The target is a putative HNH endonuclease from a retron system of Leptolyngbya, and the sequence used here may be one domain of the protein. The site is a surface formed by helices and neighbouring loops, where nonpolar side chains lie among several arginines and lysines. The binder is an 81-residue helical minibinder.

Target sequence: MRYIQKNQEPSSLTQYRKAADPKSKTVFDDYPDKEPLRQSLLKEQGYLCCYCLRRVTGSLDPLTGKPDTRIEHWSPQSIYNGEKGKADLRLSYRNLLAACHGNEDSESKDYHCDVLKGNQEIILNPTQKNCETKIYYSTSGEICSKNPQIQQELGTVTSKGILNLNSQTFRENRSAALMATIDKLKQQAPTGNWSSAILKKAIQTVSQRHNNAHLEYFPYVVFHLEKRLSRAKSRN

Starting binder sequence: MSKMEKVLEKLQELINSVKNEELKELLKELKEEVKDKTDIQAFRIIQIYIVTAEFDFIDSLGEELEKALETLHSIKSFIES

Predicted starting complex, target first:
């Protein structure tokens, strides 16, 4: 998971919110300009799912005709009930994110991300600047937290939790992303004597956008490069 | 003895032979994770640990790492046989 800095919302969302009936139970569903909104979120996120960091493009699936991207409400729409003092976040741009399909059509029902989360609330928030400080990665490719509630939200190797981010598939995908970086580093220094300068450049390359998109799972790769960089500095 | 019971035995032998405590702990995690897994699942999990072990230890353990990785690749081949 990665901090997502929220940019200026589409003007069509601003105008719709001013005219919308706050008593409508379908106020977001009735918003007509979902495609400009989806594109704004995708660009903002570097074309990664807000939770699992898999590639999302906004393209239509050629088999289903559905976009590969869902518009996620971090604070679920269903918790808004018109109650006095409860904030209506259904049209709040800071509450909106781009998410993957979460295997919604799979026979295995190995759902994840927005699809599995559903109407559940989570405390881990990708729009908070400090969200990355609440997580770390294990040697086995797991996403972890020292906060038990956040760990339950992420899931474990044996439990889906709320987001199911520790399935074997995700751990395999994170490992594959790290392998690609290891292969490049071995071309520069096959014995693993990677200097601090080599490691810093690798971190920069992995972190930057390539053709306006971030690399899939790049925070996992950055975490391990920084861990390796810390060992290189302590030896000197 | 079943194939997977032999895999767990081979992993325990590797764990016992490794001197570095961090690598030993990684291999203990691997053994626990492949417990009660199918052959296909165990093969894939072992590959995850090969990648991570190489990255974490390539510059520090030398021959100890190389022998551990060779053993893990051998276990993968045994699973496929």
């Amino acid at each position: 998971m990665r901090y997502i800095q929220k940019n200026q919302e589409p003007s069509s969302l601003t105008q719709y919110r001013k005219a919308a009936d706050p008593k409508s139970k379908t106020v977001f569903d009735d918003y007509p300009d979902k495609e400009p909104l989806r594109q704004s979120l995708l660009k903002e996120q570097g074309y990664l799912c807000c939770y699992c960091l898999r590639r999302v493009t906004g393209s239509l699936d050629p088999l289903t005709g559905k976009p590969d991207t869902r518009i996620e409400h971090w604070s679920p729409q269903s918790i808004y009930n018109g109650e006095k003092g409860k904030a209506d976040l259904r049209l709040s741009y800071r509450n909106l994110l781009a998410a993957c399909h979460g295997n919604e059509d799979s026979e295995s029902k190995d759902y994840h991300c927005d699809v599995l989360k559903g109407n559940q609330e989570i405390i881990l928030n990708p729009t908070q600047k400090n969200c990355e400080t609440k997580i770390y990665y294990s040697t086995s490719g797991e996403i972890c937290s020292k906060n038990p509630q956040i760990q339950q939200e992420l899931g474990t190797v044996t439990s889906k939790g709320i987001l199911n981010l520790n399935s074997q598939t995700f751990r395999e995908n994170r490992s594959a992303a790290l392998m690609a970086t290891i292969d490049k580093l071995k071309q520069q220094a096959p014995t693993g004597n990677w200097s601090s300068a080599i490691l810093k450049k690798a971190i920069q390359t992995v972190s930057q956008r390539h053709n306006n998109a971030h690399l899939e799972y790049f925070p996992y790769v950055v975490f391990h490069l920084e861990k390796r960089l810390s060992r290189a500095k302590s030896r000197n | 003895m079943s194939k997977m019971e032999k895999v767990l035995e081979k992993l325990q032998e590797l764990i016992n032979s490794v001197k570095n405590e961090e690598l030993k702990e990684l291999l203990k995690e691997l053994k626990e994770e492949v417990k009660d897994k199918t052959d296909i699942q165990a093969f894939r999990i072992i590959q995850i640990y090969i990648v991570t072990a190489e990255f974490d230890f390539i510059d520090s353990l030398g021959e100890e790492l190389e022998k551990a990785l060779e053993t893990l690749h051998s276990i993968k081949s045994f699973i496929e046989s």

All structures and binding changes described here come from a structure prediction model and its assessment of each interface, and none is measured.

The starting binder meets the site mainly through its third helix and the loop that follows. Along that helix, Ile48 lies against the target's Ser140, Arg171, Glu172 and Ser175, Thr52 meets Thr139, and Phe55 sits among largely nonpolar side chains. The binder's Glu33, Glu54, Asp56 and Asp59 form salt bridges with basic target residues. Each step is compared with the baseline, the best design up to that point.

Step 1 changes the binder's Phe55 to Asp, and the calculations indicate that this disfavors complex formation. In the baseline, the phenyl ring packs against the target's Leu178, Ile182, Trp194, His224, Leu225 and Arg228. The variant has no reliable pose. Aspartate is probably too short to fill this space, and its charge would be costly to bury there.

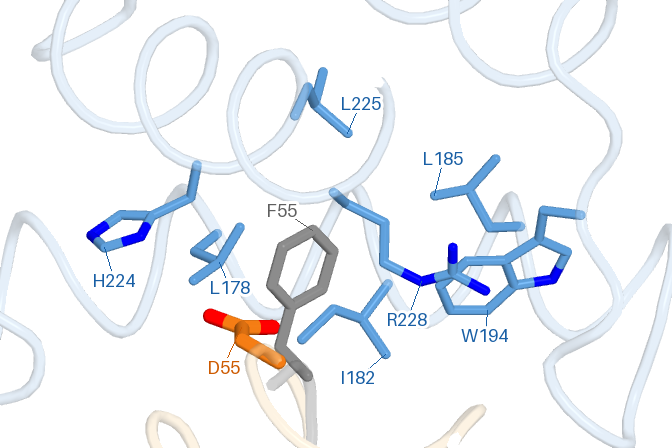
Phe55 to Asp is overlaid on the baseline pose near the target's Leu178, Ile182 and Trp194, with the old side chain in gray, the new one in orange and target residues in blue. Here and below, any dashes link polar atoms that lie close in one sampled model; the description keeps to bonds found in a majority of the models.

Step 2 changes Ile48 to Glu, for which weaker binding is computed. Isoleucine rests against the target's Ser140, Arg171, Glu172 and Ser175, whereas the glutamate variant cannot be placed with confidence. Although these neighbours are polar, the contact is one of close packing, and a carboxylate may also be repelled by Glu172.

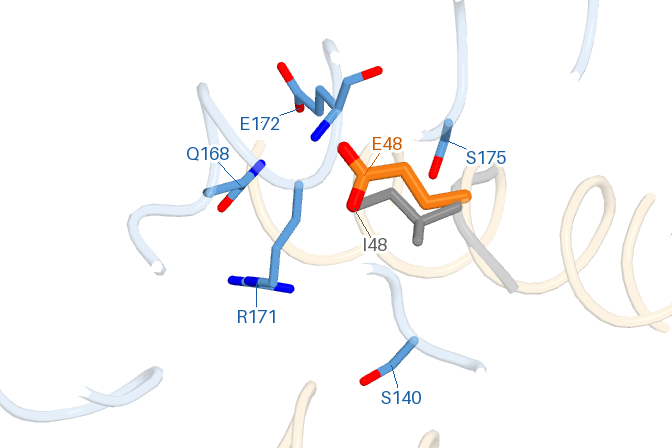
Ile48 to Glu is overlaid on the baseline pose, with the target's Ser140, Arg171, Glu172 and Ser175.

Step 3 changes Phe55 to His, and the predicted interaction loses strength against the baseline. The model again finds no dependable pose. Histidine retains a flat ring but is smaller and more polar than phenylalanine. Together with the aspartate result, this suggests that the pocket around the target's Leu178, Ile182 and Trp194 needs nonpolar bulk.

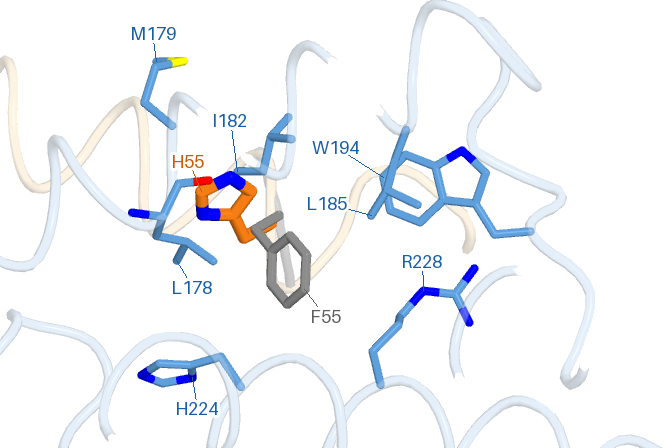
Phe55 to His is overlaid on the baseline pose among the target's Leu178, Ile182, Trp194 and His224.

Step 4 changes Glu54 to Tyr, which the calculations indicate strongly favors complex formation. The glutamate, on the third helix, forms a salt bridge with the target's Lys186. Tyrosine gives up that bridge and packs against both Lys186 and Ile182. A ring can cover the hydrocarbon part of a lysine, and extending the nonpolar contact beside the binder's Phe55 is plausibly worth more than an ion pair that competes with water. Tyr54 enters the baseline.

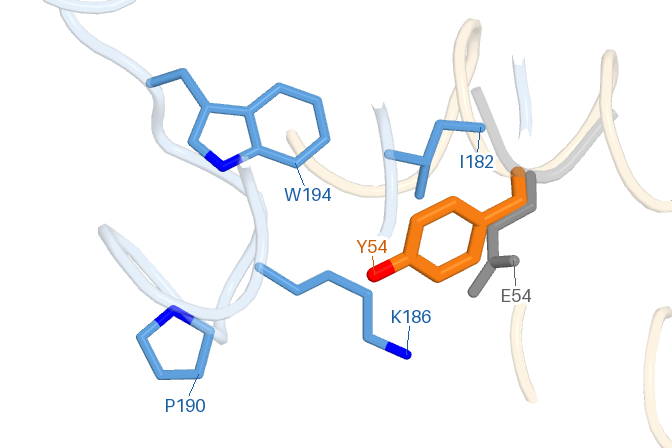
Glu54 to Tyr is shown with the target's Ile182, Lys186, Pro190 and Trp194.

Step 5 combines Glu33 to Lys with Asp59 to Glu, and much weaker binding is computed. In the baseline, Glu33 on the second helix pairs with the target's Arg171, while Asp59 in the loop packs against Gly192 and Arg228 and forms salt bridges with Arg228, Arg231 and Arg235. The variant adopts a different pose, in which Lys33 lies against the target's Met179 and Glu59 has no lasting contact. Either the charge reversal or the longer acid could be responsible.

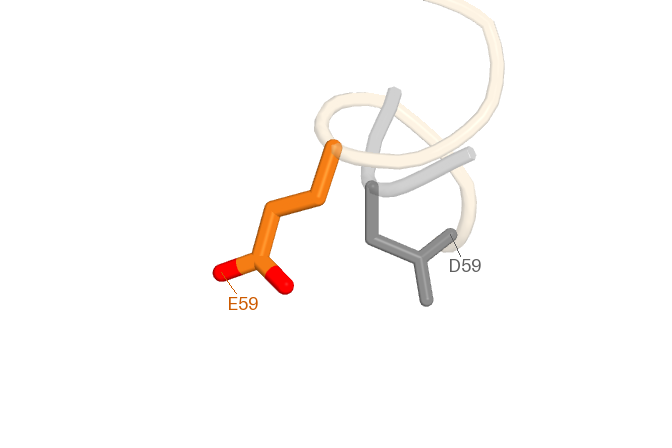
Asp59 to Glu is shown with the old binder overlaid on the new pose, where no target residue is near enough to be drawn.

Step 6 combines Phe55 to Asp with Asp56 to Lys, and the predicted interaction is far weaker than that of the baseline. No credible pose remains to preserve the packing of Phe55 or the backbone hydrogen bonds from the binder's positions 55 and 56 to the target's Arg228 and Arg231, respectively. Lys56 would bring positive charge toward an already basic surface, but Asp55 is unfavorable by itself in step 1, so the lysine's share is unknown.

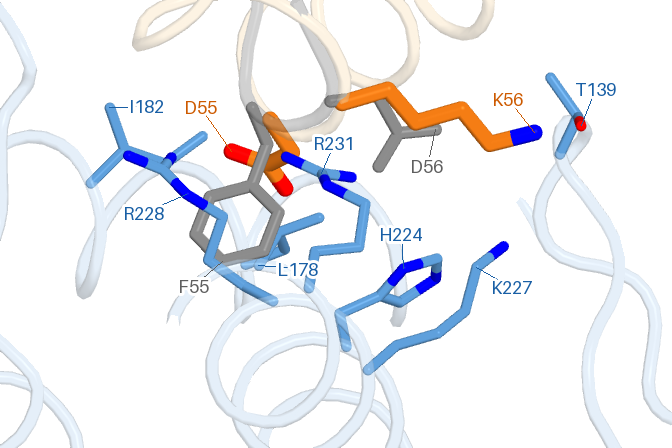
Phe55 to Asp and Asp56 to Lys are overlaid on the baseline pose, with target residues including Ile182, Lys227, Arg228 and Arg231.

Step 7 changes Ile58 to Gln, and the calculations indicate that this strongly disfavors complex formation. The isoleucine, in the loop after the third helix, only grazes the target's Thr191, Gly192, Trp194 and Arg228. Glutamine forms a hydrogen bond to the backbone of Gly192 and packs against Gly192, Trp194 and Arg228. These contacts look favorable and do not explain the loss.

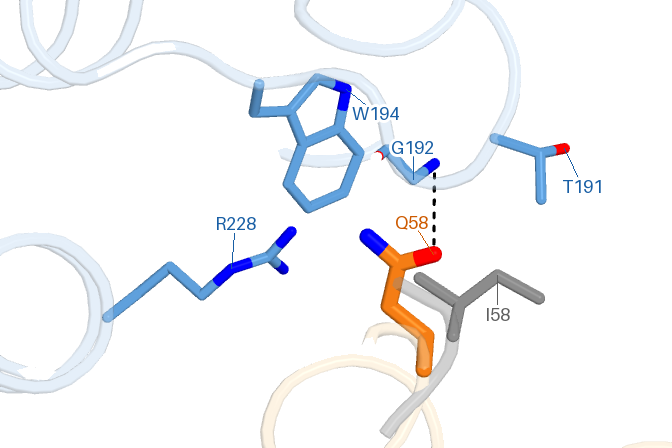
Ile58 to Gln is shown with the target's Thr191, Gly192, Trp194 and Arg228.

Step 8 combines Val51 to Tyr with Tyr54 to Ser, for which the computed binding is much weaker. In the baseline, Val51 fits against the target's Leu178 and Met179, and Tyr54 covers Ile182 and Lys186. The variant's placement is uncertain. A tyrosine at position 51 may crowd the target helix, while serine removes the ring gained in step 4, and the two effects cannot be separated.

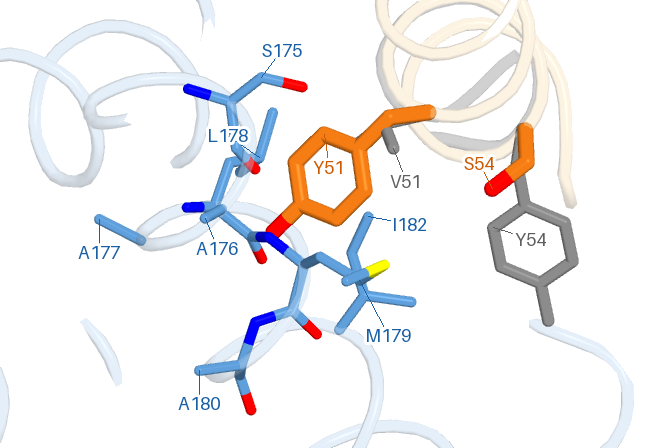
Val51 to Tyr and Tyr54 to Ser are overlaid on the baseline pose beside the target's Ser175, Leu178, Met179 and Ile182.

Step 9 combines Thr52 to Ala with Leu69 to Glu, and the predicted interaction gains strength over the baseline. Thr52 packs against the target's Thr139 and forms a hydrogen bond to its backbone, whereas alanine keeps only the packing. Position 69, on the fourth helix, has no persistent target contact with either side chain.

Elsewhere, the binder's Asp56 now packs against Thr139 and forms a hydrogen bond with it, and Ile45 reaches the target's Gln168. Phe55 loses contact with Leu225, and Asp56 loses its backbone hydrogen bond to Arg231. The smaller residue at position 52 may let the helix settle differently against the Thr139 loop, although this step alone cannot assign the gain to either substitution. Both are carried forward.

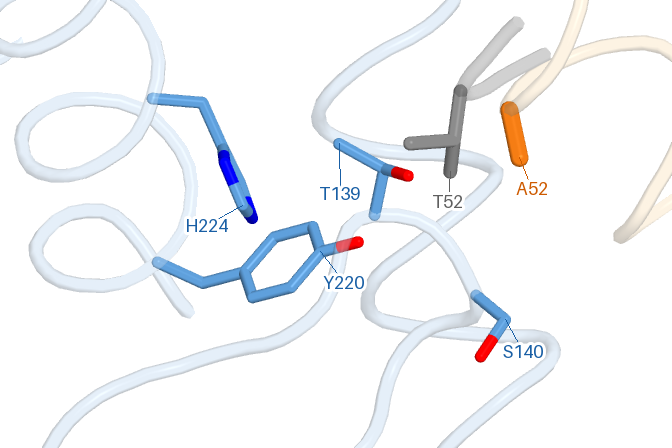
Thr52 to Ala is shown with the target's Thr139, Ser140, Tyr220 and His224.

Step 10 changes Ile58 to Gln in this new baseline, and the calculations indicate that it favors complex formation. Here isoleucine packs only against the target's Gly192. Glutamine forms hydrogen bonds to the Gly192 backbone and to Arg228, and packs against Trp194 and Arg228. The binder's Tyr54 also gains contact with Trp194.

The same substitution is strongly unfavorable in step 7, so its predicted effect depends on the rest of the binder. With Ala52 and Glu69 present, the amide may be better placed to reach Arg228, a hydrogen bond absent from the earlier variant. Gln58 joins the baseline.

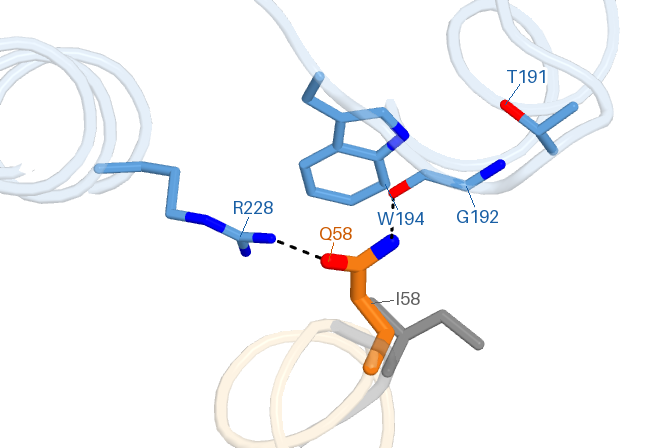
Ile58 to Gln is shown in the binder carrying Ala52 and Glu69, with the target's Thr191, Gly192, Trp194 and Arg228.

Step 11 changes Asp59 to Ile, and far weaker binding is computed. The aspartate lies against the target's Arg228 and forms salt bridges with Arg228, Arg231 and Arg235. Isoleucine offers these arginines no countercharge, and the model yields no trustworthy pose. Unlike the ion pair given up in step 4, this cluster appears to anchor the binder.

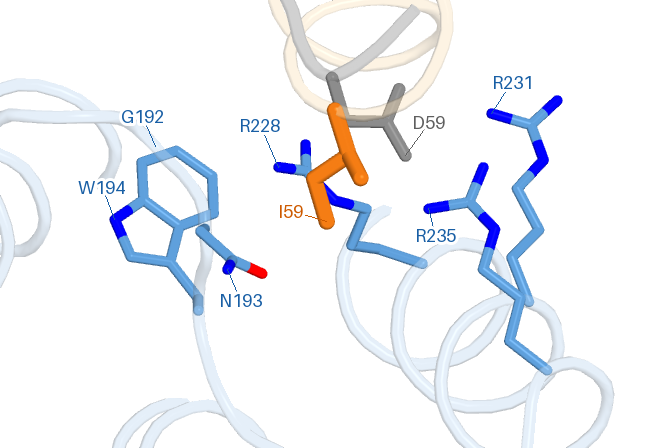
Asp59 to Ile is overlaid on the baseline pose near the target's Arg228, Arg231 and Arg235.

Step 12 changes Ile48 to Phe, and the predicted interaction loses much of the baseline's strength. The fit of isoleucine against the target's Ser140, Arg171, Glu172 and Ser175 gives way to an unresolved pose. Since both glutamate and phenylalanine fare poorly here, the position seems to require a side chain that is nonpolar and also compact.

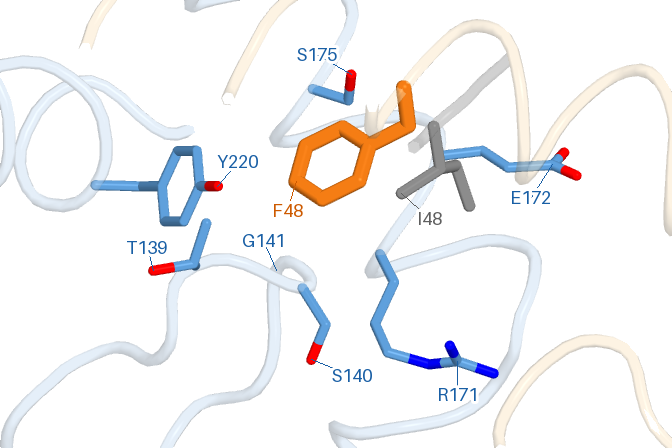
Ile48 to Phe is overlaid on the baseline pose, with target residues including Ser140, Arg171, Glu172 and Ser175.

Step 13 changes Ala52 to Thr, restoring the starting residue, and the calculations indicate that this strongly disfavors complex formation. Both residues pack against the target's Thr139. Threonine regains its hydrogen bond to the Thr139 backbone, and the binder's Phe55 gains packing against Arg228. However, Asp56 loses its hydrogen bond to Thr139, and the target's Gln168 loses both its packing with Ile45 and a hydrogen bond from the backbone of Gln41. Because Glu69 is retained, this step isolates a predicted preference for alanine at position 52 in this background.

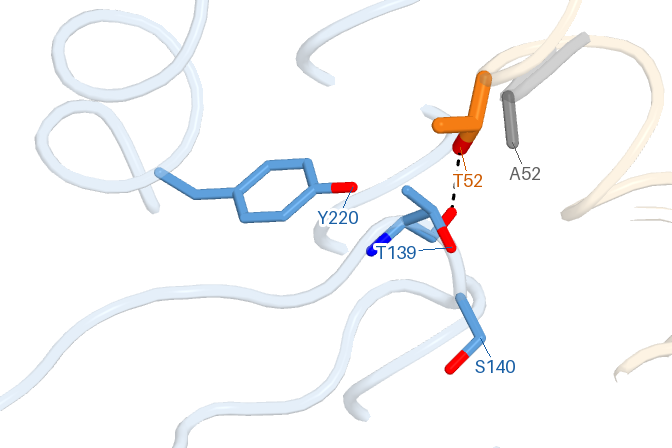
Ala52 to Thr is shown with the target's Thr139, Ser140 and Tyr220.

Step 14 changes Ala52 to Val, for which much weaker binding is computed. Valine still packs against the target's Thr139, but the hydrogen bonds from the binder's Asp56 to Thr139 and from Gln41 to Gln168 disappear, as does the packing of Ile48 against Ser140. Asp56 turns instead to a salt bridge with Lys227 and a backbone hydrogen bond to Arg231. Valine resembles threonine in shape but lacks its hydroxyl, so branched bulk is the likely problem with both.

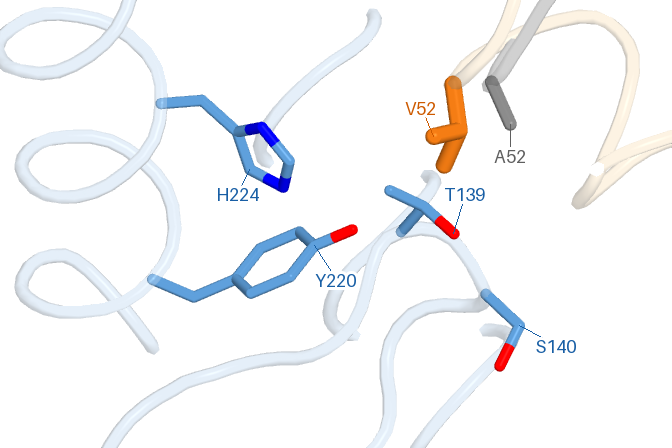
Ala52 to Val is shown with the target's Thr139, Ser140, Tyr220 and His224.

Step 15 changes Phe55 to Asp in the current baseline, and the predicted interaction loses strength sharply. Phenylalanine packs against the target's Leu178, Ile182, Trp194 and His224, and its backbone forms a hydrogen bond to Arg228. The variant takes a different pose, with Asp55 hydrogen-bonded to the target's Ser92, outside the original site. The substitutions adopted since step 1 evidently do not make up for the loss of this ring.

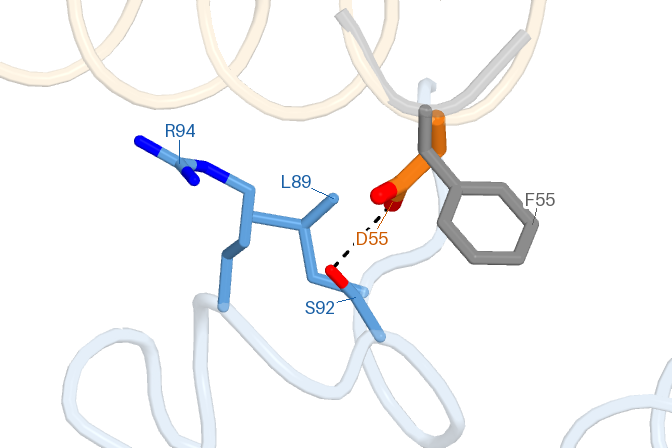
Phe55 to Asp is shown with the old binder overlaid on the new pose, beside the target's Leu89, Ser92 and Arg94.

The best design overall is that of step 10, which differs from the start by Thr52 to Ala, Glu54 to Tyr, Ile58 to Gln and Leu69 to Glu. Its interface is modelled with confidence, and its predicted binding is far better than that of the starting design.

Final binder sequence: MSKMEKVLEKLQELINSVKNEELKELLKELKEEVKDKTDIQAFRIIQIYIVAAYFDFQDSLGEELEKAEETLHSIKSFIES

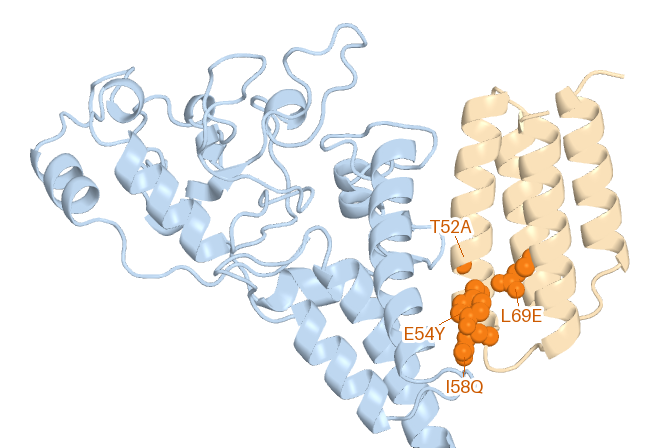
The final complex is shown with the target in pale blue, the binder in pale orange and the side chains that differ from the start as orange spheres.

The predictions favor a binder that lays one helix closely along this site. Phe55 supplies nonpolar bulk to the pocket formed by the target's Leu178, Ile182, Trp194 and His224, and Tyr54 extends the aromatic contact over Ile182, Lys186 and Trp194. Position 48 suits a compact nonpolar residue such as isoleucine. Position 52 suits alanine, which appears to leave room for Asp56 to bond with the target's Thr139. In the loop, Asp59 supplies negative charge to the target's Arg228, Arg231 and Arg235, while Gln58 helps only in the background containing Ala52 and Glu69. The evidence for Glu33, Val51, Asp56 and Glu69 is less direct, because each is changed only alongside another residue.

The predictions argue against polar or charged residues at position 55, an acid or a large ring at 48, branched side chains at 52, and a nonpolar replacement for the acid at 59. They also caution against judging a substitution by its own hydrogen bonds, since one gained locally can coincide with contacts lost along the rest of the helix.